# A minibinder against a cyanobacterial dual OB-containing domain protein

The binder covers a surface of strands and loops on a dual OB-containing domain-containing protein from Cyanobacteriota, where aromatic side chains lie among charged and polar ones. It is a helical protein of 77 residues that meets this surface mainly with its second and third helices. All structures and effects described here are computed, and none has been measured in an experiment.

Target sequence: MSPLTSIICLANSWKHGDRCIAGINPETGRWIRPISDLEDGRIPRSMRLLEGKEPQLLDIIQIPLGKTGNDFGFESENLSVLPGRWKKQGQVTTKEVLRYCSSEPYILHNYKKFVTVPELARKPFALRKTLQLVHVTEFFVEKKQRETGTNQYKATIVSRNGQRLSRLGITDPLFVKKLDQGNEPIVPCLVTVSLSMPHRPPNWEGDDPCWKLIAAVMELETNDYDDQDELLDLPF

Starting binder sequence: MSIVEALEKYGELLYEIIKKYKDNFDKKTRDKLAQEFYNIEDDLFDKLFESPSDDPENEKYKKVIKKLDKIVDELLQ

Modelled complex:
């Protein structure tokens, strides 16, 4: 019988027709990316259902996981999915996961919107992080219509400590659906930033880049404004 | 003159000035300057990605990006 590992789901993003699932183990505070035995580790729908339902952000999910997984060279968080059904154990609020927001000086290793393969390879394996939860205070979306008539969205984020990343791709399907419906992003929010597999865009020179992506957007509750406004903002 | 044209022409001189005098600025100021230069570099990456491979402007963008890398790295040391 395979051991069940709990994660708080902080990403359920597009990956080649299937999903990338990722989260933090609340017992260890470490990121885990469950991976299948498919060539890119993507999670098929039949594998990820919780009693017939898609996992949602902030669900606590029990997954039969191994102690290792294919890292594809970079992804230190990967653990192989073992046989067995996934189970929903509960759900948390965004306030309950604030403590997992990174205090690192940069969003994923450096100030740029990409990390090169050699840059990752020079790090000890445990430090080759490809996932980070970020407390975001500014969030802007640019829309471009593709030749197919579908929309492409790019996001510019500014973290609470002032780190800016511009025009990142968005891989969160539910957030894109909200944008397609004309909804605006609400700040402050929590964002899972991930690294793509290496991809050289047109005219690229240099080492293979892994791009920073918006893998999940989770809006925060607004009640905190009531506590701040009552005494400190009085005019006079 | 555009900021890209100025950086193509004077970027190496600017790098040498920063290298020589950066310690006259506090950390907060150096970080702010680095962010501003990186914003320019990031815009140039986007121009490269949208550009035809034979656009003569591409070599200018690549050259300026390299100069901006040196400037930002020096400010952040």
């Amino acid at each position: 019988m395979s051991p069940l590992t709990s994660i708080i789901c902080l990403a359920n993003s597009w990956k080649h027709g299937d999903r990338c699932i990722a989260g933090i183990n609340p017992e260890t505070g470490r990121w885990i990316r469950p991976i299948s035995d498919l060539e890119d580790g993507r999670i098929p729908r039949s594998m990820r259902l919780l009693e017939g339902k898609e996992p949602q952000l902030l669900d606590i999910i029990q997954i039969p996981l191994g102690k290792t997984g294919n890292d594809f060279g970079f992804e230190s968080e990967n653990l192989s999915v073992l046989p067995g059904r996934w189970k929903k154990q509960g759900q948390v609020t965004t306030k309950e996961v604030l403590r997992y927001c990174s205090s690192e000086p940069y969003i994923l290793h450096n100030y740029k919107k990409f990390v090169t393969v050699p840059e990752l390879a020079r790090k000890p394996f445990a430090l080759r992080k490809t996932l980070q939860l970020v407390h975001v205070t500014e969030f802007f979306v640019e829309k471009k219509q593709r030749e197919t008539g579908t929309n492409q969205y790019k996001a510019t984020i500014v973290s609470r400590n002032g780190q800016r990343l511009s025009r990142l791709g968005i891989t969160d399907p539910l957030f894109v659906k909200k944008l397609d419906q004309g909804n605006e992003p609400i700040v402050p929010c929590l964002v899972t930033v991930s690294l793509s597999m290496p991809h050289r865009p047109p005219n690229w020179e240099g080492d293979d880049p892994c791009w920073k992506l918006i893998a999940a957007v989770m809006e925060l509750e607004t009640n905190d404004y009531d506590d701040q406004d009552e005494l400190l903002d009085l005019p006079f | 003159m555009s900021i890209v044209e100025a950086l193509e022409k004077y970027g190496e001189l600017l790098y040498e000035i920063i290298k020589k005098y950066k310690d006259n600025f506090d950390k907060k100021t150096r970080d702010k300057l680095a962010q501003e230069f990186y914003n320019i570099e990031d815009d140039l990456f986007d121009k490269l990605f949208e550009s035809p491979s034979d656009d003569p402007e591409n070599e200018k963008y690549k050259k300026v990006i390299k100069k901006l890398d040196k400037i930002v790295d020096e400010l952040l040391q």

Each mutant is made from the current lead, the best binder so far, and compared with it.

## The loop before helix 2 and the helix face

The first mutant has serine in place of the binder's Asp26, and predicted binding is essentially unchanged. Neither side chain makes a lasting contact with the target from this loop. The starting design remains the current lead.

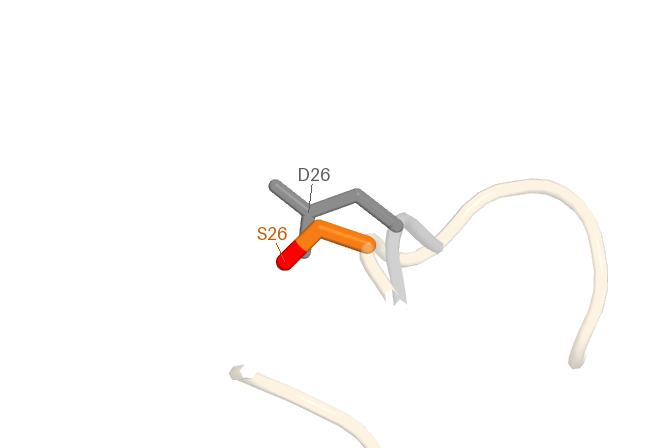
Serine in place of Asp26, with no target residue near enough to draw; close-ups show old side chains in gray, new ones in orange and target residues in blue. Throughout, dashed lines are the polar contacts of just the one model drawn; the text follows the consensus of the predictions, so the two can differ.

Glutamate in place of Gln35, together with histidine in place of Tyr38, is predicted to impair binding severely. In the current lead, Gln35 grazes the target's Arg164, while Tyr38 rests against the target's Tyr111 and Lys112 and hydrogen-bonds to the backbone of Lys113. The mutant cannot be placed reliably on the target, so its contacts are unknown and neither substitution can be singled out.

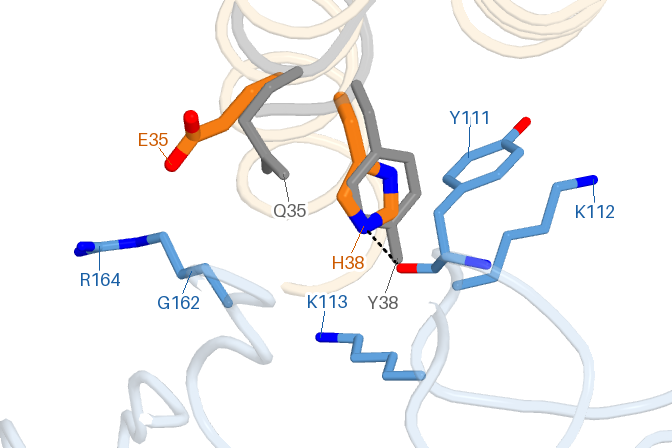
Histidine in place of Tyr38 and glutamate in place of Gln35, with target Tyr111, Lys112, Lys113, Gly162 and Arg164.

## The target's Asn203 and Tyr111 loops

Arginine in place of Lys62, on helix 3, is predicted to improve binding. Lysine lies against the target's Glu205 and forms a salt bridge with it. Arginine does the same and adds a hydrogen bond to the backbone of the target's Asn203, probably because its broad guanidinium group can serve two partners at once. The binder's Gln35 also settles against the target's Arg164. This mutant becomes the current lead.

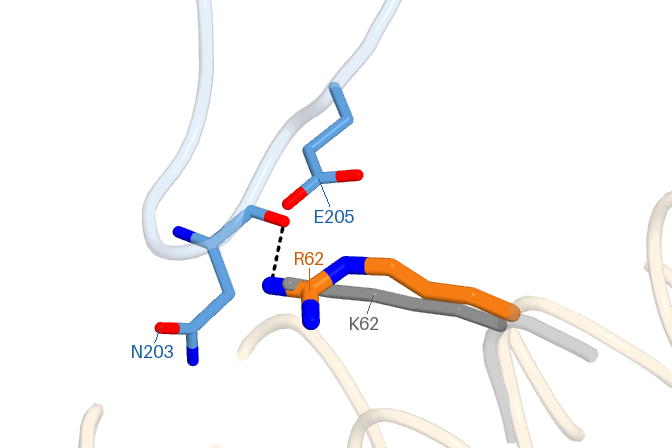
Arginine in place of Lys62, with target Asn203 and Glu205.

With asparagine in place of Tyr38, predicted binding stays about level. The smaller side chain still touches the target's Tyr111 but gives up Lys112 and the Lys113 backbone, and the binder's Asp42 loses its salt bridge to Lys113. These contacts appear dispensable here, though the current lead keeps its tyrosine.

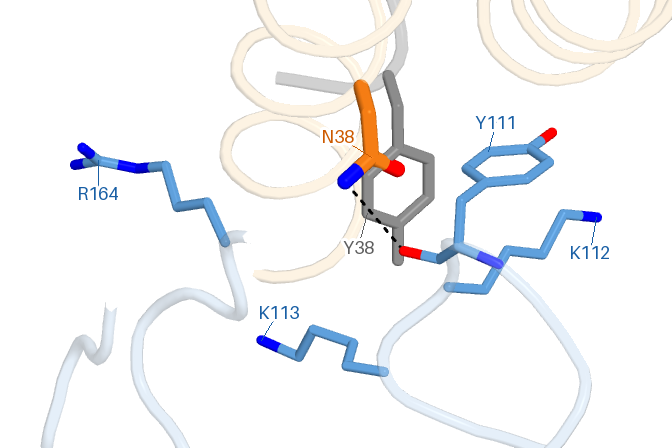
Asparagine in place of Tyr38, with target Tyr111, Lys112, Lys113 and Arg164.

Putting glutamine in place of Arg62 is predicted to impair binding. Glutamine retains the hydrogen bond to the target's Asn203 backbone and the packing against Glu205, but being neutral it cannot form the salt bridge. The positive charge therefore seems to matter.

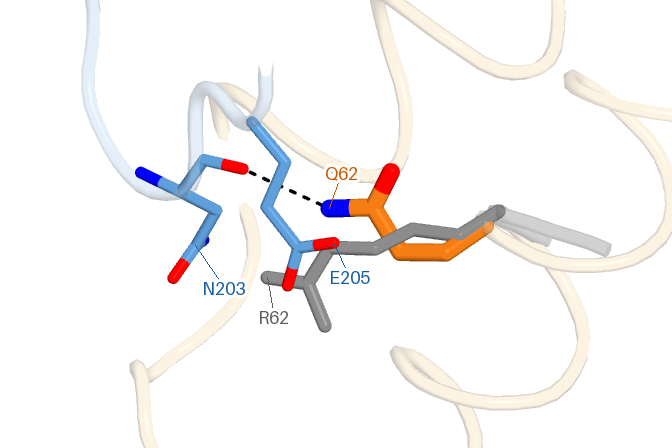
Glutamine in place of Arg62, with target Asn203 and Glu205.

Methionine in place of Leu76, near the end of helix 3, lowers predicted binding. Leucine sits against the target's Tyr111, and methionine reaches both that ring and Tyr106. The added contact brings no benefit, perhaps because a flexible chain fits less snugly than branched leucine.

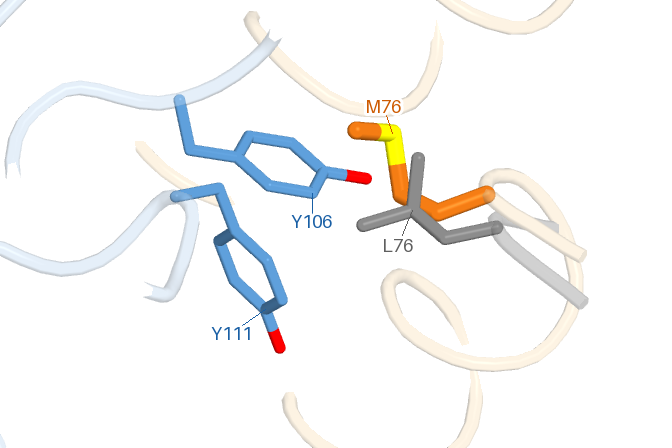
Methionine in place of Leu76, with target Tyr106 and Tyr111.

Alanine in place of Leu76 is also predicted to impair binding. It still touches the target's Tyr111, but a methyl group presumably covers less of the ring. Leucine stays.

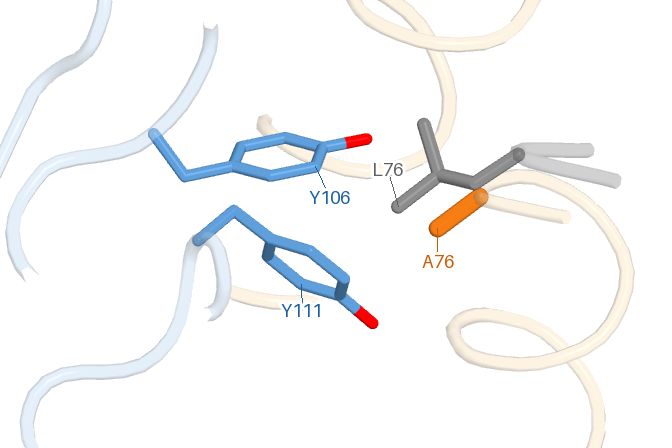
Alanine in place of Leu76, with target Tyr106 and Tyr111.

For glutamine in place of Leu48, on helix 2, the prediction is a large loss of binding. Both residues lie against the target's Asn203 and hydrogen-bond to it through their own backbone. However, the binder's Arg62 loses its hydrogen bond to Asn203. Leucine may help hold the two helices in position against this loop, although the contacts alone hardly explain so large an effect.

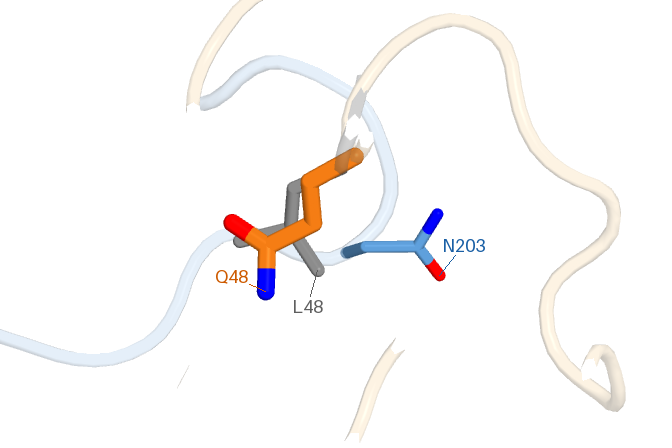
Glutamine in place of Leu48, with target Asn203.

## The basic patch and the aromatic residues around it

Serine in place of Asp46, combined with methionine in place of Val72, is predicted to impair binding. Asp46 forms salt bridges with the target's Lys113 and Arg167, whereas serine only brushes Arg167. Methionine, like valine, contacts the target's Tyr111. The lost charge pairing is a plausible cause, but neither substitution is tested alone.

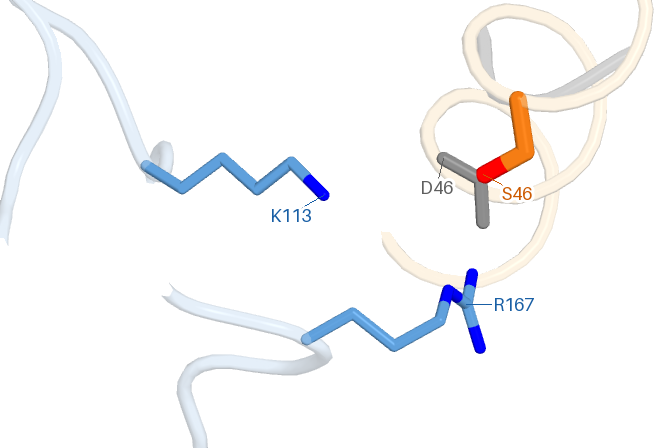
Serine in place of Asp46, with target Lys113 and Arg167.

A mutant with methionine in place of Phe45 and serine in place of Arg62 has weaker predicted binding. Phenylalanine touches the target's Phe114 and Trp204, and methionine only Phe114. Serine hydrogen-bonds to the target's Glu205 but loses arginine's salt bridge and its bond to Asn203. The binder's Lys66 now pairs with Glu205, while its Gln35 no longer rests against Arg164. The result agrees with a preference for charge at position 62, without separating the two substitutions.

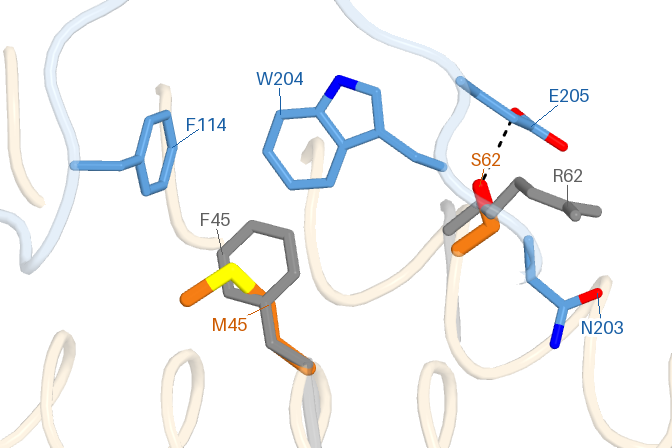
Methionine in place of Phe45 and serine in place of Arg62, with target Phe114, Asn203, Trp204 and Glu205.

Phenylalanine in place of Tyr38, along with leucine in place of Ser53, is predicted to impair binding sharply. Phenylalanine keeps the packing on the target's Tyr111 and Lys112 but has no hydroxyl to bond to the Lys113 backbone. In the loop after helix 2, leucine presses against the target's Asn203, which serine only skims. The binder's Asn58 and Asp69 gain hydrogen bonds to Asn203 and Tyr111 respectively, but its Glu59 comes close to the like-charged Glu205. Since asparagine at position 38 loses the same backbone bond harmlessly, that bond is unlikely to be the whole explanation.

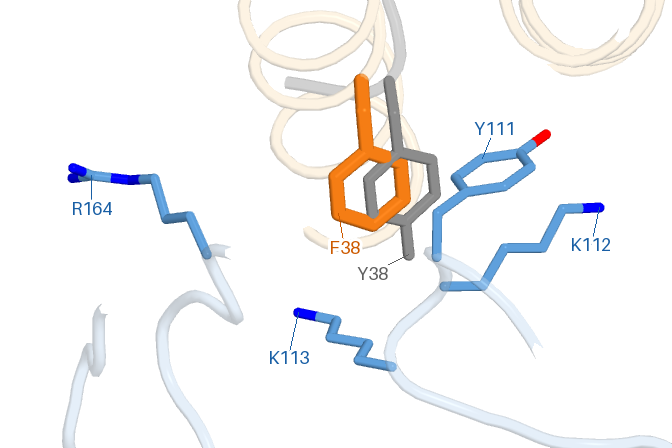
Phenylalanine in place of Tyr38, with target Tyr111, Lys112, Lys113 and Arg164.

Predicted binding falls steeply with valine in place of Asp69. The aspartate on helix 3 forms a salt bridge with the target's Lys112, which nonpolar valine scarcely reaches. The binder's Gln35 also loses its contacts with the target's Arg164, and a new salt bridge from binder Glu50 to target Lys144 does not compensate. Lys112 appears to need an acidic partner.

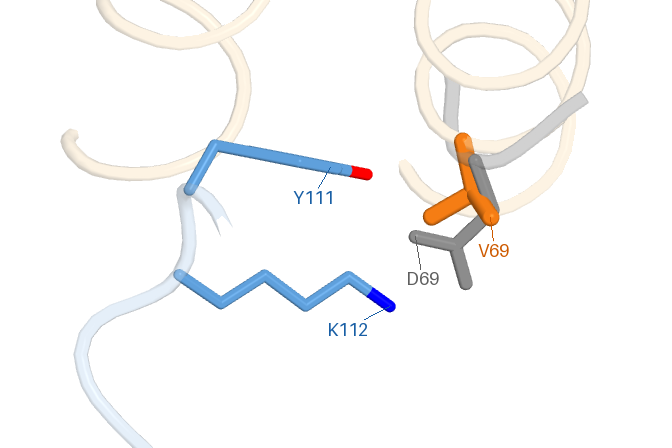
Valine in place of Asp69, with target Tyr111 and Lys112.

Serine in place of Asp42, paired with methionine in place of Phe45, is predicted to improve binding. Serine replaces a salt bridge to the target's Lys113 with a hydrogen bond, while the binder's Asp46 still supplies that lysine with a negative charge. Methionine keeps the target's Phe114 and lets go of Trp204, and the binder's Gln35 gains contact with the target's Gln163. Smaller or more pliable side chains may let helix 2 seat better, but methionine also appears in an impaired mutant, and neither substitution can take the credit alone. Both are carried into the new current lead.

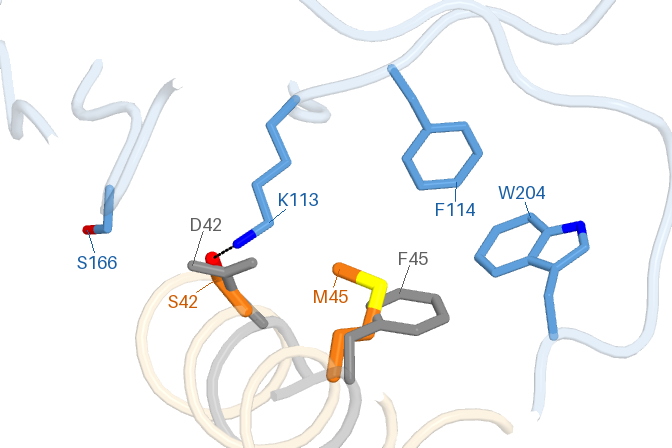
Serine in place of Asp42 and methionine in place of Phe45, with target Lys113, Phe114, Ser166 and Trp204.

## Helix 3 along Tyr111 and Glu205

Isoleucine in place of Val72 makes no appreciable difference to predicted binding. Both branched side chains lie against the target's Tyr111, and the extra carbon adds no new partner. Valine is retained.

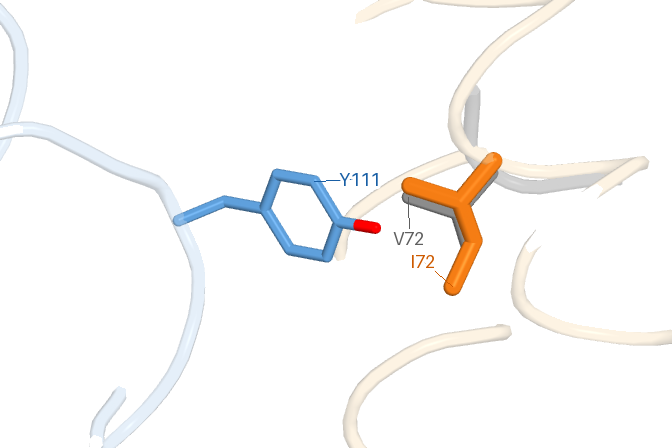
Isoleucine in place of Val72, with target Tyr111.

Serine in place of Arg62, this time with phenylalanine in place of Leu76, is predicted to impair binding greatly. Serine makes only glancing contact with the target's Asn203 and Glu205, both of which arginine engages. The binder's Lys66 again pairs with Glu205, and its Gln35 loses the target's Gln163. Phenylalanine meets the target's Tyr111 as leucine does. Other substitutions at each position are unfavorable on their own, so both may contribute.

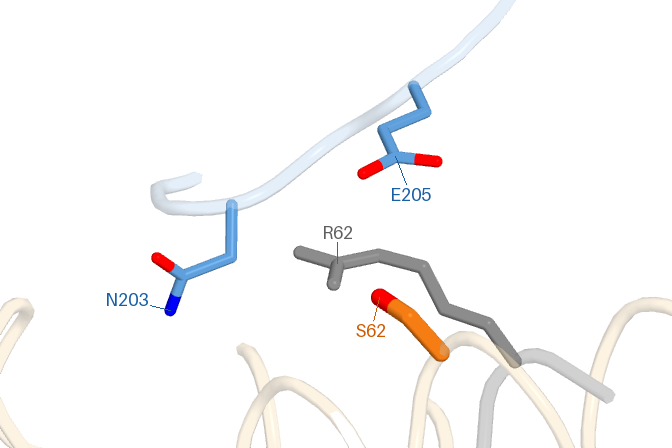
Serine in place of Arg62, with target Asn203 and Glu205.

## What this target wants

The best design has arginine in place of Lys62, serine in place of Asp42 and methionine in place of Phe45. It is predicted to bind far better than the starting design, with a confidently modelled interface.

Final binder sequence: MSIVEALEKYGELLYEIIKKYKDNFDKKTRDKLAQEFYNIESDLMDKLFESPSDDPENEKYRKVIKKLDKIVDELLQ

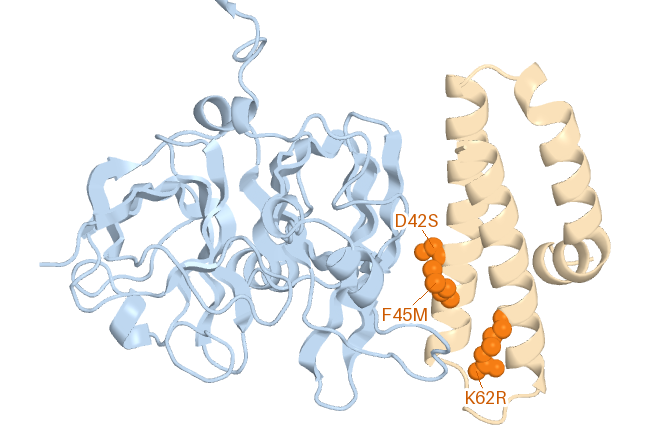
The final complex, with the target in pale blue, the binder in pale orange and side chains that differ from the start as orange spheres.

The predictions favor matched charges: arginine at binder position 62 for the target's Glu205 and Asn203 backbone, and aspartate at 69 for the target's Lys112. On less direct evidence, they favor aspartate at 46 for the target's Lys113 and Arg167. Serine at 42 and methionine at 45 are supported as a pair.

Among nonpolar residues, they favor leucine at 48 beside the target's Asn203, and leucine at 76 with valine or isoleucine at 72 against its Tyr111. Binder position 38 accepts tyrosine or asparagine. The binder's Phe49, against the target's Pro201, Trp204 and Trp211, and its Asp73, bonded to Tyr111, also form part of the interface but are untested.

The changes to avoid, according to the predictions, are removing the charge at binder position 62 or 69, putting polar glutamine at 48, and either shrinking or lengthening the leucine at 76, even when the new side chain reaches more of the target.